Client: How does a nanobody grip a site that mixes charged and greasy helix side chains with a strand's polar backbone? The target is the bacterial UPF0102 protein A2110_02410.

Target sequence: MAKHNVTGAQGEEAAQQFLKRKRYRVLERNIRTRLAEIDLVCRSPRRDTLVFVEVRARTENNAGSPEESIGRAKRTRLVRAAEAYVALKNYTGMYRIDAVCIVFSPSGEILRINHYENITE

Starting nanobody: QVQLVESGGGLVQAGGSLRLSCAASGFISNIRLMGWYRQAPGKEREFVAAISRRGGSTYYADSVKGRFTISRDNAKNTVYLQMNSLKPEDTAVYYCAVYTVAPGPPYKVTAYWGQGTQVTVSS

A model of the two together, with the target as the first chain:
């Protein structure tokens, strides 16, 4: 099995627990449609903002940080996915796009988690 | 603040084509998305297609992909839905919608809706 597939699933679970602890409400997970690919859809702690979350995870000693994998092309895809979601769900209100970046040890322990708000300015 | 004028509906035989138009006017500077939705009697309104104002990204429901094409004329602030290979199951009232997005973050989305235009596809 590809190593990144296991780390991806571990990363998404870790991100969910991290955001729940920060009082986010996780509404949807792993949206994989022809219209949109979205890791998490959340409501912000004040419940006034819809938060689309991109989860990036790496194992320690991989080349580059998970933050480096969120380049211009990926940000463009995230904007398009959020727009598709807005149209598909008839959403009105506030939204933003965030990232959660995670580094695991080779044994699967979380070495760090960072939450970046508003990554698609 | 945004006014929408829809046109182009009508009666057509299966396999035929129609072109819907929706012109936006008023306070249009923040329009980010324009799109089409439809509602058949006794059913929930469903997404059909949308196009972003910039970049021209298009989005389609699976049921219409390959048969319908959304496009826009930026100079006229008009969105079009070209509907080819129409089927009786495409019969519905079609609604134009625009989504305005106020600067963010966080971004604020507001929707404006047209009055609807009937499309009837006979066998």
């Amino acid at each position: 099995m590809a190593k990144h597939n296991v780390t991806g699933a571990q990363g998404e679970e870790a991100a969910q627990q991290f955001l729940k602890r920060k009082r986010y409400r996780v509404l949807e997970r792993n949206i994989r449609t022809r219209l949109a690919e979205i890791d998490l859809v959340c409501r912000s702690p004040r419940r006034d903002t819809l938060v689309f979350v991109e989860v990036r995870a790496r194992t320690e000693n991989n080349a580059g940080s998970p933050e480096e994998s969120i380049g211009r092309a990926k940000r463009t895809r995230l904007v398009r996915a959020a727009e598709a979601y807005v149209a598909l769900k008839n959403y009105t209100g506030m939204y933003r796009i965030d990232a959660v970046c995670i580094v695991f040890s080779p044994s699967g322990e979380i070495l760090r988690i960072n939450h970046y708000e508003n990554i698609t300015e | 603040q945004v006014q929408l004028v829809e046109s182009g509906g009508g009666l057509v035989q299966a396999g035929g084509s129609l072109r819907l138009s929706c012109a936006a006017s008023g306070f249009i500077s923040n329009i980010r998305l324009m799109g089409w939705y439809r509602q058949a009697p006794g059913k929930e309104r469903e997404f059909v297609a949308a196009i972003s104002r910039r970049g021209g990204s298009t989005y389609y429901a699976d049921s219409v992909k390959g048969r319908f094409t959304i496009s826009r004329d930026n100079a006229k602030n008009t969105v079009y839905l070209q509907m080819n290979s129409l089927k009786p199951e495409d019969t519905a009232v079609y609604y134009c919608a625009v989504y305005t997005v106020a600067p963010g973050p966080p971004y604020k989305v507001t929707a404006y809706w047209g009055q609807g235009t009937q499309v009837t596809v006979s066998s």

Consultant: All structures and outcomes here are computed, and none is measured. Numbering is sequential along each chain, not an antibody scheme, and edited residues are always the binder's.

Client: The first design has proline in place of Ser57, lysine in place of Tyr99 and phenylalanine in place of Tyr107. On the target, Ser57 grazes Arg80, Tyr99 contacts Val86 and Asn90, and Tyr107 pairs backbones with Tyr95 and hydrogen-bonds to Thr120. Are these edits predicted to help binding?

Consultant: Yes, greatly, and this becomes the current lead. Pro57 rests against target Arg80, Lys99 keeps the hydrogen bond to Asn90, and Phe107 keeps the pairing, trading Thr120 for packing on Glu121. Closer packing may contribute, but no single edit can take the credit.

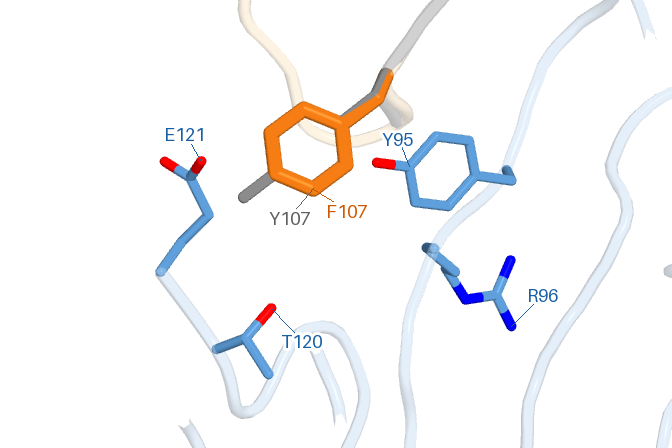
Phenylalanine in place of Tyr107 near target Tyr95 and Glu121, with old side chains gray, new ones orange and target residues blue. In every panel, a dashed line is a polar contact in that particular model; only those that persist from model to model count as bonds in the text.

Client: Take serine in place of Gly55, isoleucine in place of Val101 and threonine in place of Ala102. Only Val101 reaches the target, brushing Tyr95. Is this a stronger or weaker candidate?

Consultant: Weaker, as modelled. Ile101 packs against target Tyr95, while the other two make no lasting contact. The contacts don't explain the decline.

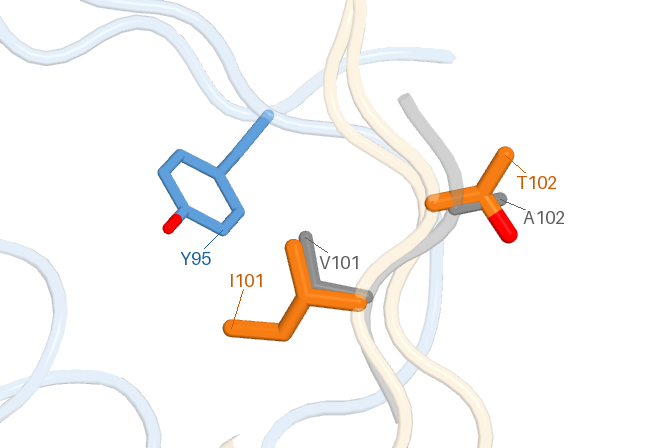
Isoleucine in place of Val101 and threonine in place of Ala102, with target Tyr95.

Client: What about tyrosine in place of Pro57, tyrosine in place of Gly104 and glutamine in place of Phe107? Pro57 meets target Arg80, Gly104 is free, and Phe107 lies against Tyr95 and Glu121. Does it hold on as well?

Consultant: Less well, the prediction says. Tyr57 still meets target Arg80, Tyr104 finds no partner, and Gln107 keeps Tyr95 but not Glu121. Binder Ser52 loses its hydrogen bond to target Glu83, a possible cause.

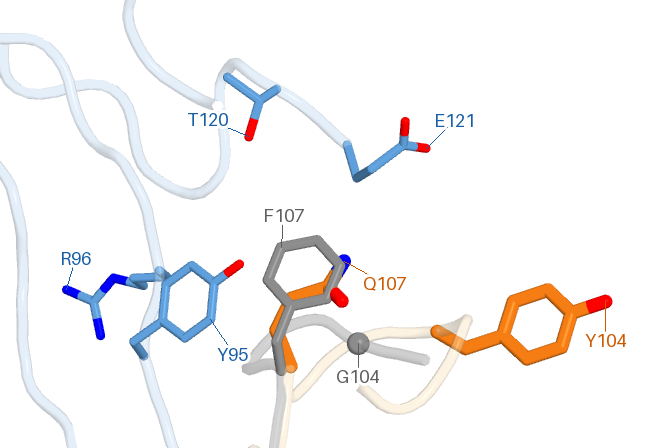
Glutamine in place of Phe107 and tyrosine in place of Gly104, with target Tyr95 and Glu121.

Client: Consider isoleucine in place of Tyr59, leucine in place of Val101 and isoleucine in place of Val109. On the target, Tyr59 hydrogen-bonds to Glu83, Val101 brushes Tyr95, and Val109 pairs with Gly93 amid Val86, Thr92 and Tyr95. Which way does predicted affinity move?

Consultant: Downward. Ile109 keeps those contacts, Leu101 leans on target Tyr95, and Ile59 meets Leu35, Ala84 and Leu88. Greasy contact probably cannot replace the hydroxyl's bond to Glu83.

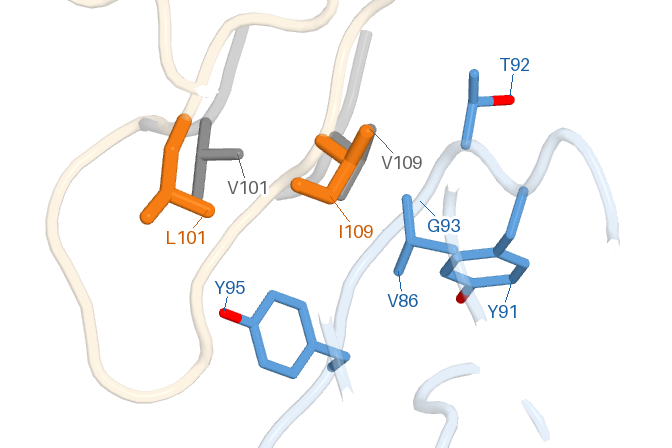
Isoleucine in place of Val109 and leucine in place of Val101, with target Val86, Gly93 and Tyr95.

Client: Suppose we put valine in place of Pro105, leucine in place of Phe107 and alanine in place of Val109. Pro105 touches target Asn118, and the others flank Tyr95. Is that beneficial?

Consultant: No, it is predicted to be very detrimental, and no reliable binding arrangement emerges. Shrinking both side chains beside target Tyr95 while loosening the loop may undermine the strand pairing.

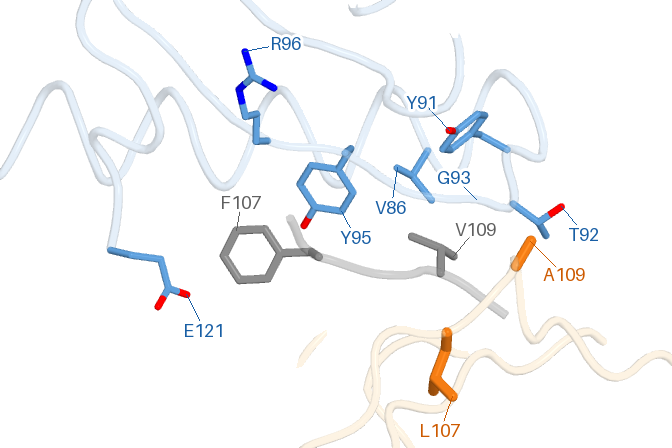
Leucine in place of Phe107 and alanine in place of Val109, overlaid on the earlier pose near target Val86 and Tyr95.

Client: Next is isoleucine in place of Ala50, serine in place of Tyr59 and glycine in place of Phe107. These respectively skim target Ala87, bond to Glu83 and pair with Tyr95. Stronger or weaker?

Consultant: Far weaker in the prediction, with no trustworthy placement. Removing two aromatic rings plausibly weakens the helix and strand contacts at once.

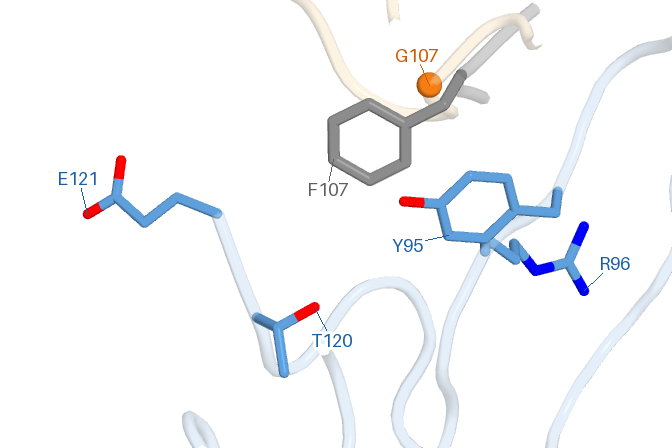
Glycine in place of Phe107, with target Tyr95 and Glu121.

Client: Now asparagine in place of Ser52, aspartate in place of Lys99 and aspartate in place of Ala111. Ser52 bonds to target Glu83, Lys99 bonds to Asn90, and Ala111 grazes Thr92. Does the grip survive?

Consultant: The predicted hold is much poorer, and the binder's position is uncertain. Aspartate is short and cannot donate hydrogen bonds as lysine does, which may matter beside target Asn90.

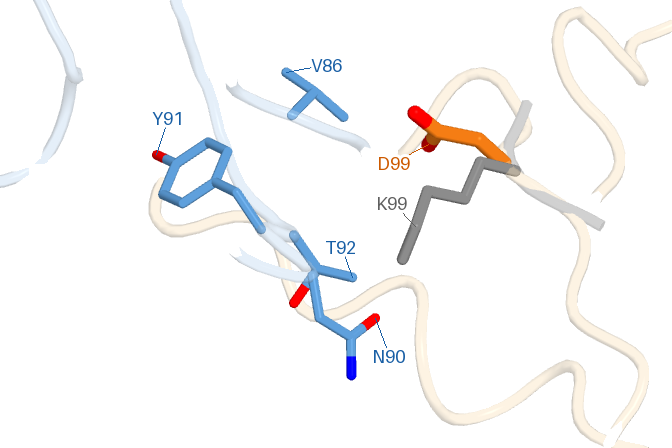
Aspartate in place of Lys99, overlaid on the earlier pose near target Val86 and Asn90.

Client: Try glycine in place of Ser52, serine in place of Tyr59 and glutamate in place of Phe107. The first two bond to target Glu83, and Phe107 contacts Tyr95 and Glu121. Where does affinity go?

Consultant: Predicted affinity falls steeply, without a dependable pose. Both bonds to target Glu83 are probably forfeited, and the new glutamate could repel Glu121.

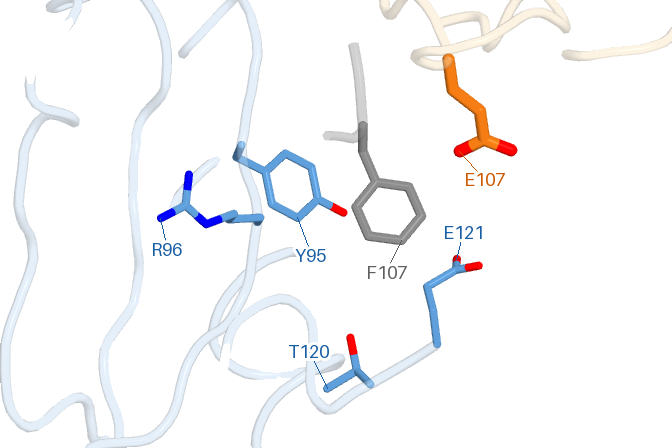
Glutamate in place of Phe107, overlaid on the earlier pose near target Tyr95 and Glu121.

Client: Another design has tyrosine in place of Leu33, phenylalanine in place of Pro57 and methionine in place of Val101. Their present target neighbours are Ala87, Arg80 and, faintly, Tyr95. Does this aid engagement?

Consultant: No, the computed result is much worse. Tyr33 and Met101 both reach target Glu83, Phe57 leaves Arg80, and binder Ser52 loses its bond to Glu83. The added bulk may displace the helix.

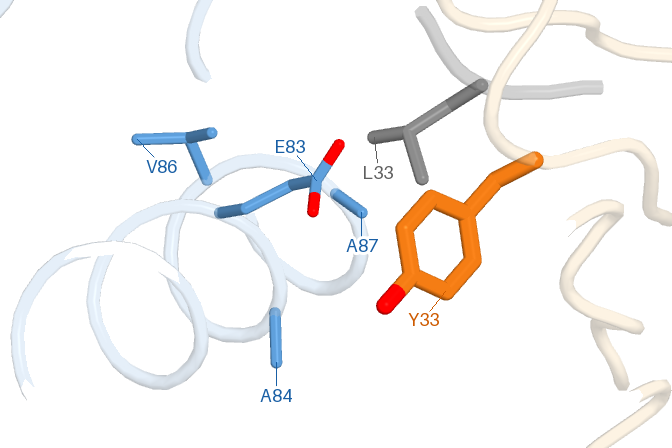
Tyrosine in place of Leu33, with target Glu83 and Ala87.

Client: How about aspartate in place of Pro57, arginine in place of Tyr59 and threonine in place of Pro105? They currently contact target Arg80, Glu83 and Asn118 respectively. A stronger candidate or a weaker one?

Consultant: Much weaker, by prediction, with no credible docking. The charges look complementary to target Arg80 and Glu83, but perhaps cannot make up for losing the tyrosine ring and two rigid prolines.

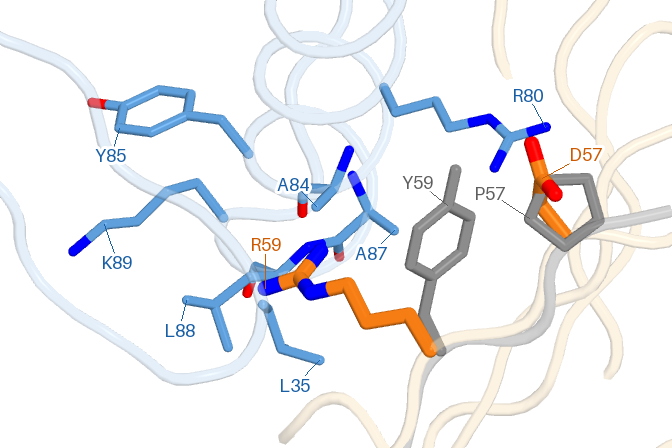
Arginine in place of Tyr59 and aspartate in place of Pro57, overlaid on the earlier pose near target Leu35, Arg80 and Ala84.

Client: Take tyrosine in place of Ser52, serine in place of Gly104 and leucine in place of Phe107. Ser52 bonds to target Glu83, Gly104 has no partner, and Phe107 pairs with Tyr95. Does it hold as before?

Consultant: Far less well, as computed. Leu107 keeps the pairing and Ser104 stays free. Tyr52 bonds to target Glu83 and presses on Arg80, but binder Tyr59 loses its Glu83 bond and Pro57 leaves Arg80. The large ring seems to crowd out its neighbours.

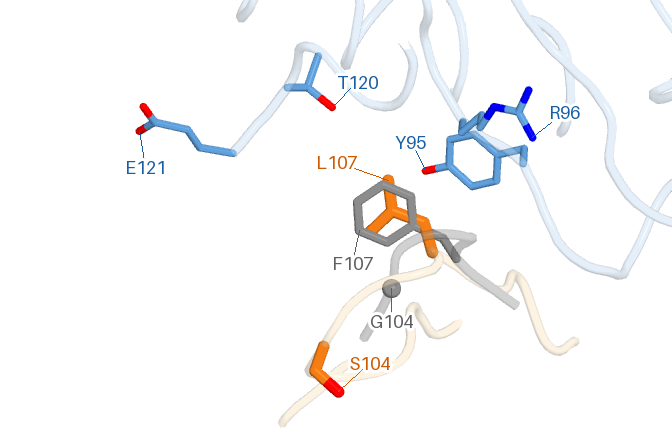
Leucine in place of Phe107 and serine in place of Gly104, with target Tyr95 and Glu121.

Client: Consider threonine in place of Ala102, alanine in place of Pro106 and asparagine in place of Phe107. Ala102 is free, Pro106 rests on target Met94, and Phe107 contacts Tyr95 and Glu121. Which direction does affinity take?

Consultant: Upward in the prediction, so these edits carry forward into the current lead. Thr102 stays free, Ala106 keeps target Met94, and Asn107 keeps Tyr95. Binder Gly104 gains a backbone hydrogen bond to target Asn118 as Pro105 eases away. Removing a proline may let the loop settle differently, though that edit is not isolated.

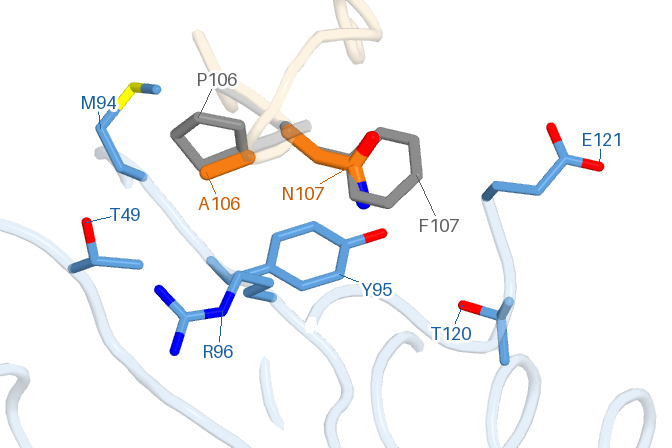
Asparagine in place of Phe107 and alanine in place of Pro106, with target Met94 and Tyr95.

Client: Then arginine in place of Lys99, proline in place of Ala106 and leucine in place of Asn107. On the target, these touch Val86 and Asn90, Met94, and Tyr95 respectively. Is that beneficial?

Consultant: No, it is predicted to be detrimental. Arg99 adds bonds to the target backbone at Val86 and Tyr91, Pro106 adds Thr49, and Leu107 adds Glu121. However, binder Ser52 and Tyr59 lose their bonds to target Glu83, and Gly104 loses Asn118, which probably outweighs the gains.

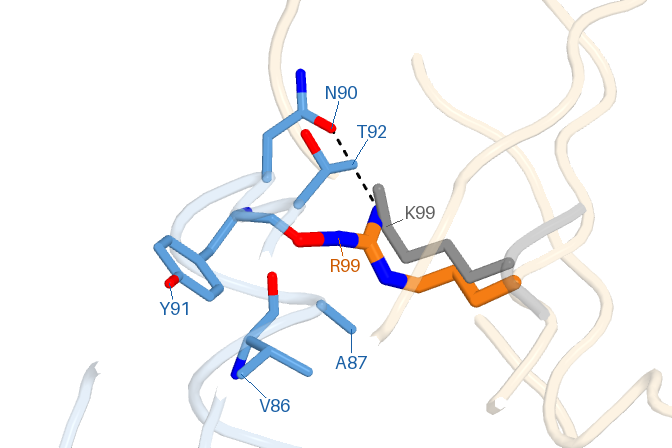
Arginine in place of Lys99, with target Val86, Asn90 and Tyr91.

Client: What of histidine in place of Ser52, leucine in place of Asn107 and proline in place of Val109? Ser52 bonds to target Glu83, while the others pair backbones with Tyr95 and Gly93. Stronger or weaker?

Consultant: Far weaker, as modelled. Leu107 stays paired, but proline has no amide hydrogen, and the bond to target Gly93 disappears. His52 bonds to target Glu83 while binder Tyr59 loses that bond and Pro57 leaves Arg80, again suggesting crowding.

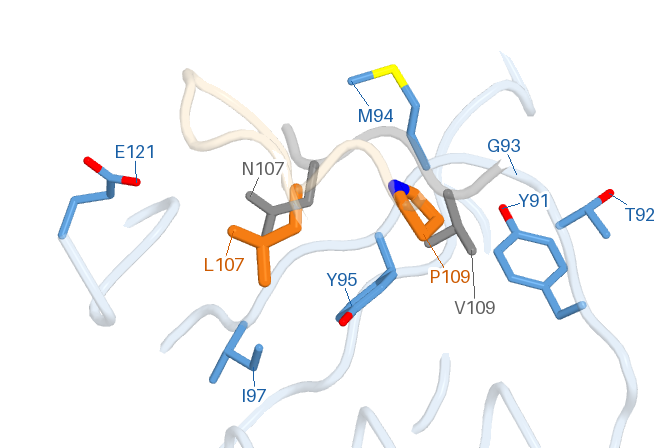
Proline in place of Val109 and leucine in place of Asn107, with target Gly93 and Tyr95.

Client: Now serine in place of Pro57, tyrosine in place of Asn107 and asparagine in place of Thr110. Pro57 meets target Arg80, Asn107 pairs with Tyr95, and Thr110 skims Thr92. Does it hold equally well?

Consultant: No, the predicted hold is weaker. Tyr107 adds a bond to target Thr120 and Asn110 still skims Thr92, but Ser57 hardly reaches Arg80. That lost packing may be the cost.

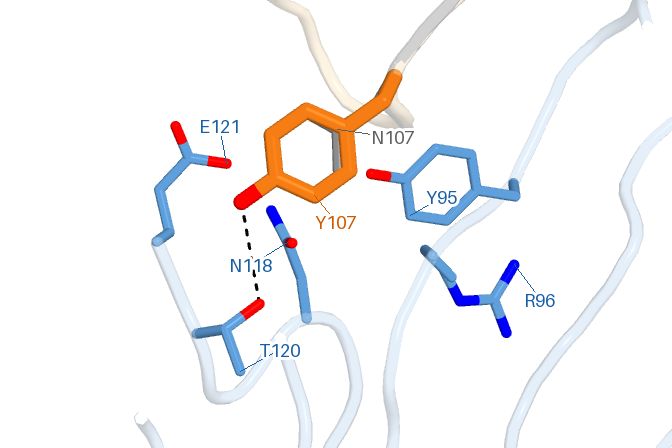
Tyrosine in place of Asn107, with target Tyr95 and Thr120.

Client: Suppose threonine in place of Pro57, proline in place of Ala106 and arginine in place of Asn107, where the target partners are Arg80, Met94 and Tyr95. How does predicted affinity move?

Consultant: Down. Arg107 adds target Thr120 and Glu121, and Pro106 keeps Met94, but Thr57 only grazes Arg80. Binder Gly104 again loses its bond to target Asn118, suggesting that Pro106 disfavors that loop shape.

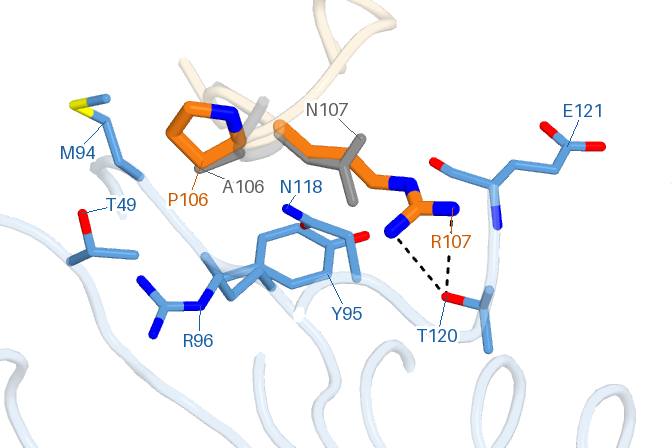
Arginine in place of Asn107 and proline in place of Ala106, with target Met94, Tyr95 and Glu121.

Client: Take leucine in place of Pro57, aspartate in place of Gly104 and tyrosine in place of Pro105. Pro57 meets target Arg80, Gly104 bonds to Asn118, and Pro105 brushes Arg96 and Asn118. Does this help?

Consultant: No, the predicted harm is large. Leu57 keeps target Arg80, but Asp104 loses Asn118, and Tyr105 takes over Met94 from binder Ala106. The loop tip probably rearranges without its glycine and proline.

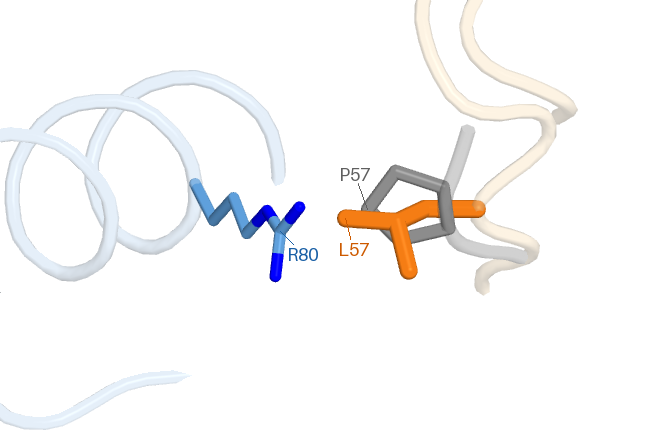
Leucine in place of Pro57, with target Arg80.

Client: Consider valine in place of Ser52, histidine in place of Tyr59 and aspartate in place of Thr110. The first two bond to target Glu83, and Thr110 skims Thr92. Is this candidate stronger or weaker?

Consultant: Far weaker, the prediction says. Val52 only grazes the helix, His59 meets target Leu35 and Leu88, and Asp110 still skims Thr92. Binder Arg53 gains a salt bridge to target Glu83 but nears the like-charged Arg80. Losing both hydroxyl bonds, plus bonds to target Asn90 and Asn118, probably dominates.

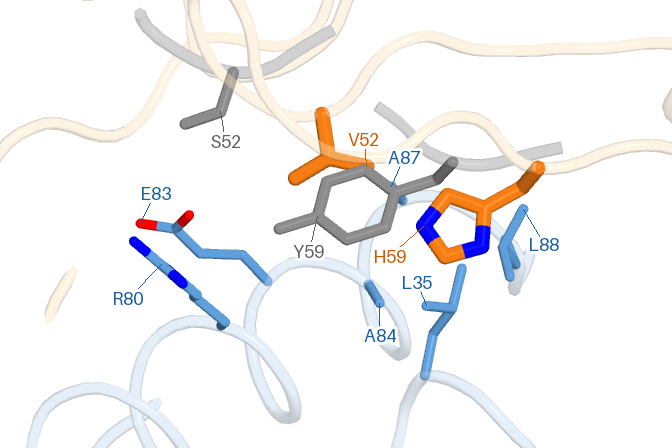
Histidine in place of Tyr59 and valine in place of Ser52, with target Leu35, Glu83 and Leu88.

Client: Which design is best overall?

Consultant: The current lead, carrying Pro57, Lys99, Thr102, Ala106 and Asn107. It is predicted to bind far better than the start, with a confidently modelled interface.

Final sequence: QVQLVESGGGLVQAGGSLRLSCAASGFISNIRLMGWYRQAPGKEREFVAAISRRGGPTYYADSVKGRFTISRDNAKNTVYLQMNSLKPEDTAVYYCAVKTVTPGPANKVTAYWGQGTQVTVSS

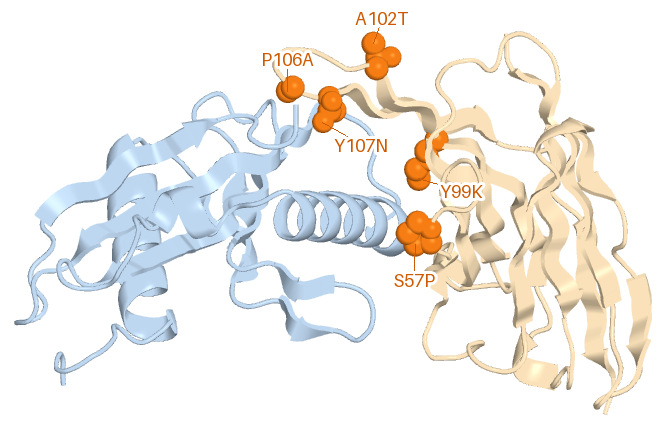
The final complex, with the target pale blue, the binder pale orange and side chains that differ from the start as orange spheres.

Client: So what does this target want?

Consultant: On the helix, the predictions favor hydroxyls from binder Ser52 and Tyr59 and a salt bridge from Arg32, all directed at target Glu83. Compact Pro57 suits target Arg80, and Lys99 donates a bond to Asn90. Framework Tyr37, Phe47 and Trp113 cover target Ala87, Leu88 and Asn90, though none is varied here.

Along the strand, they favor backbone pairing from binder positions 107 and 109 to target Tyr95 and Gly93. Several side chains preserve the pairing at 107, while valine suits 109. Binder Gly104 and Ala106 accompany a loop shape that reaches target Asn118.

They disfavor bulk at binder position 52, replacing Tyr59, proline at 109, and new acidic residues, although these edits always come with others. Extra contacts tend not to pay when existing hydrogen bonds are lost.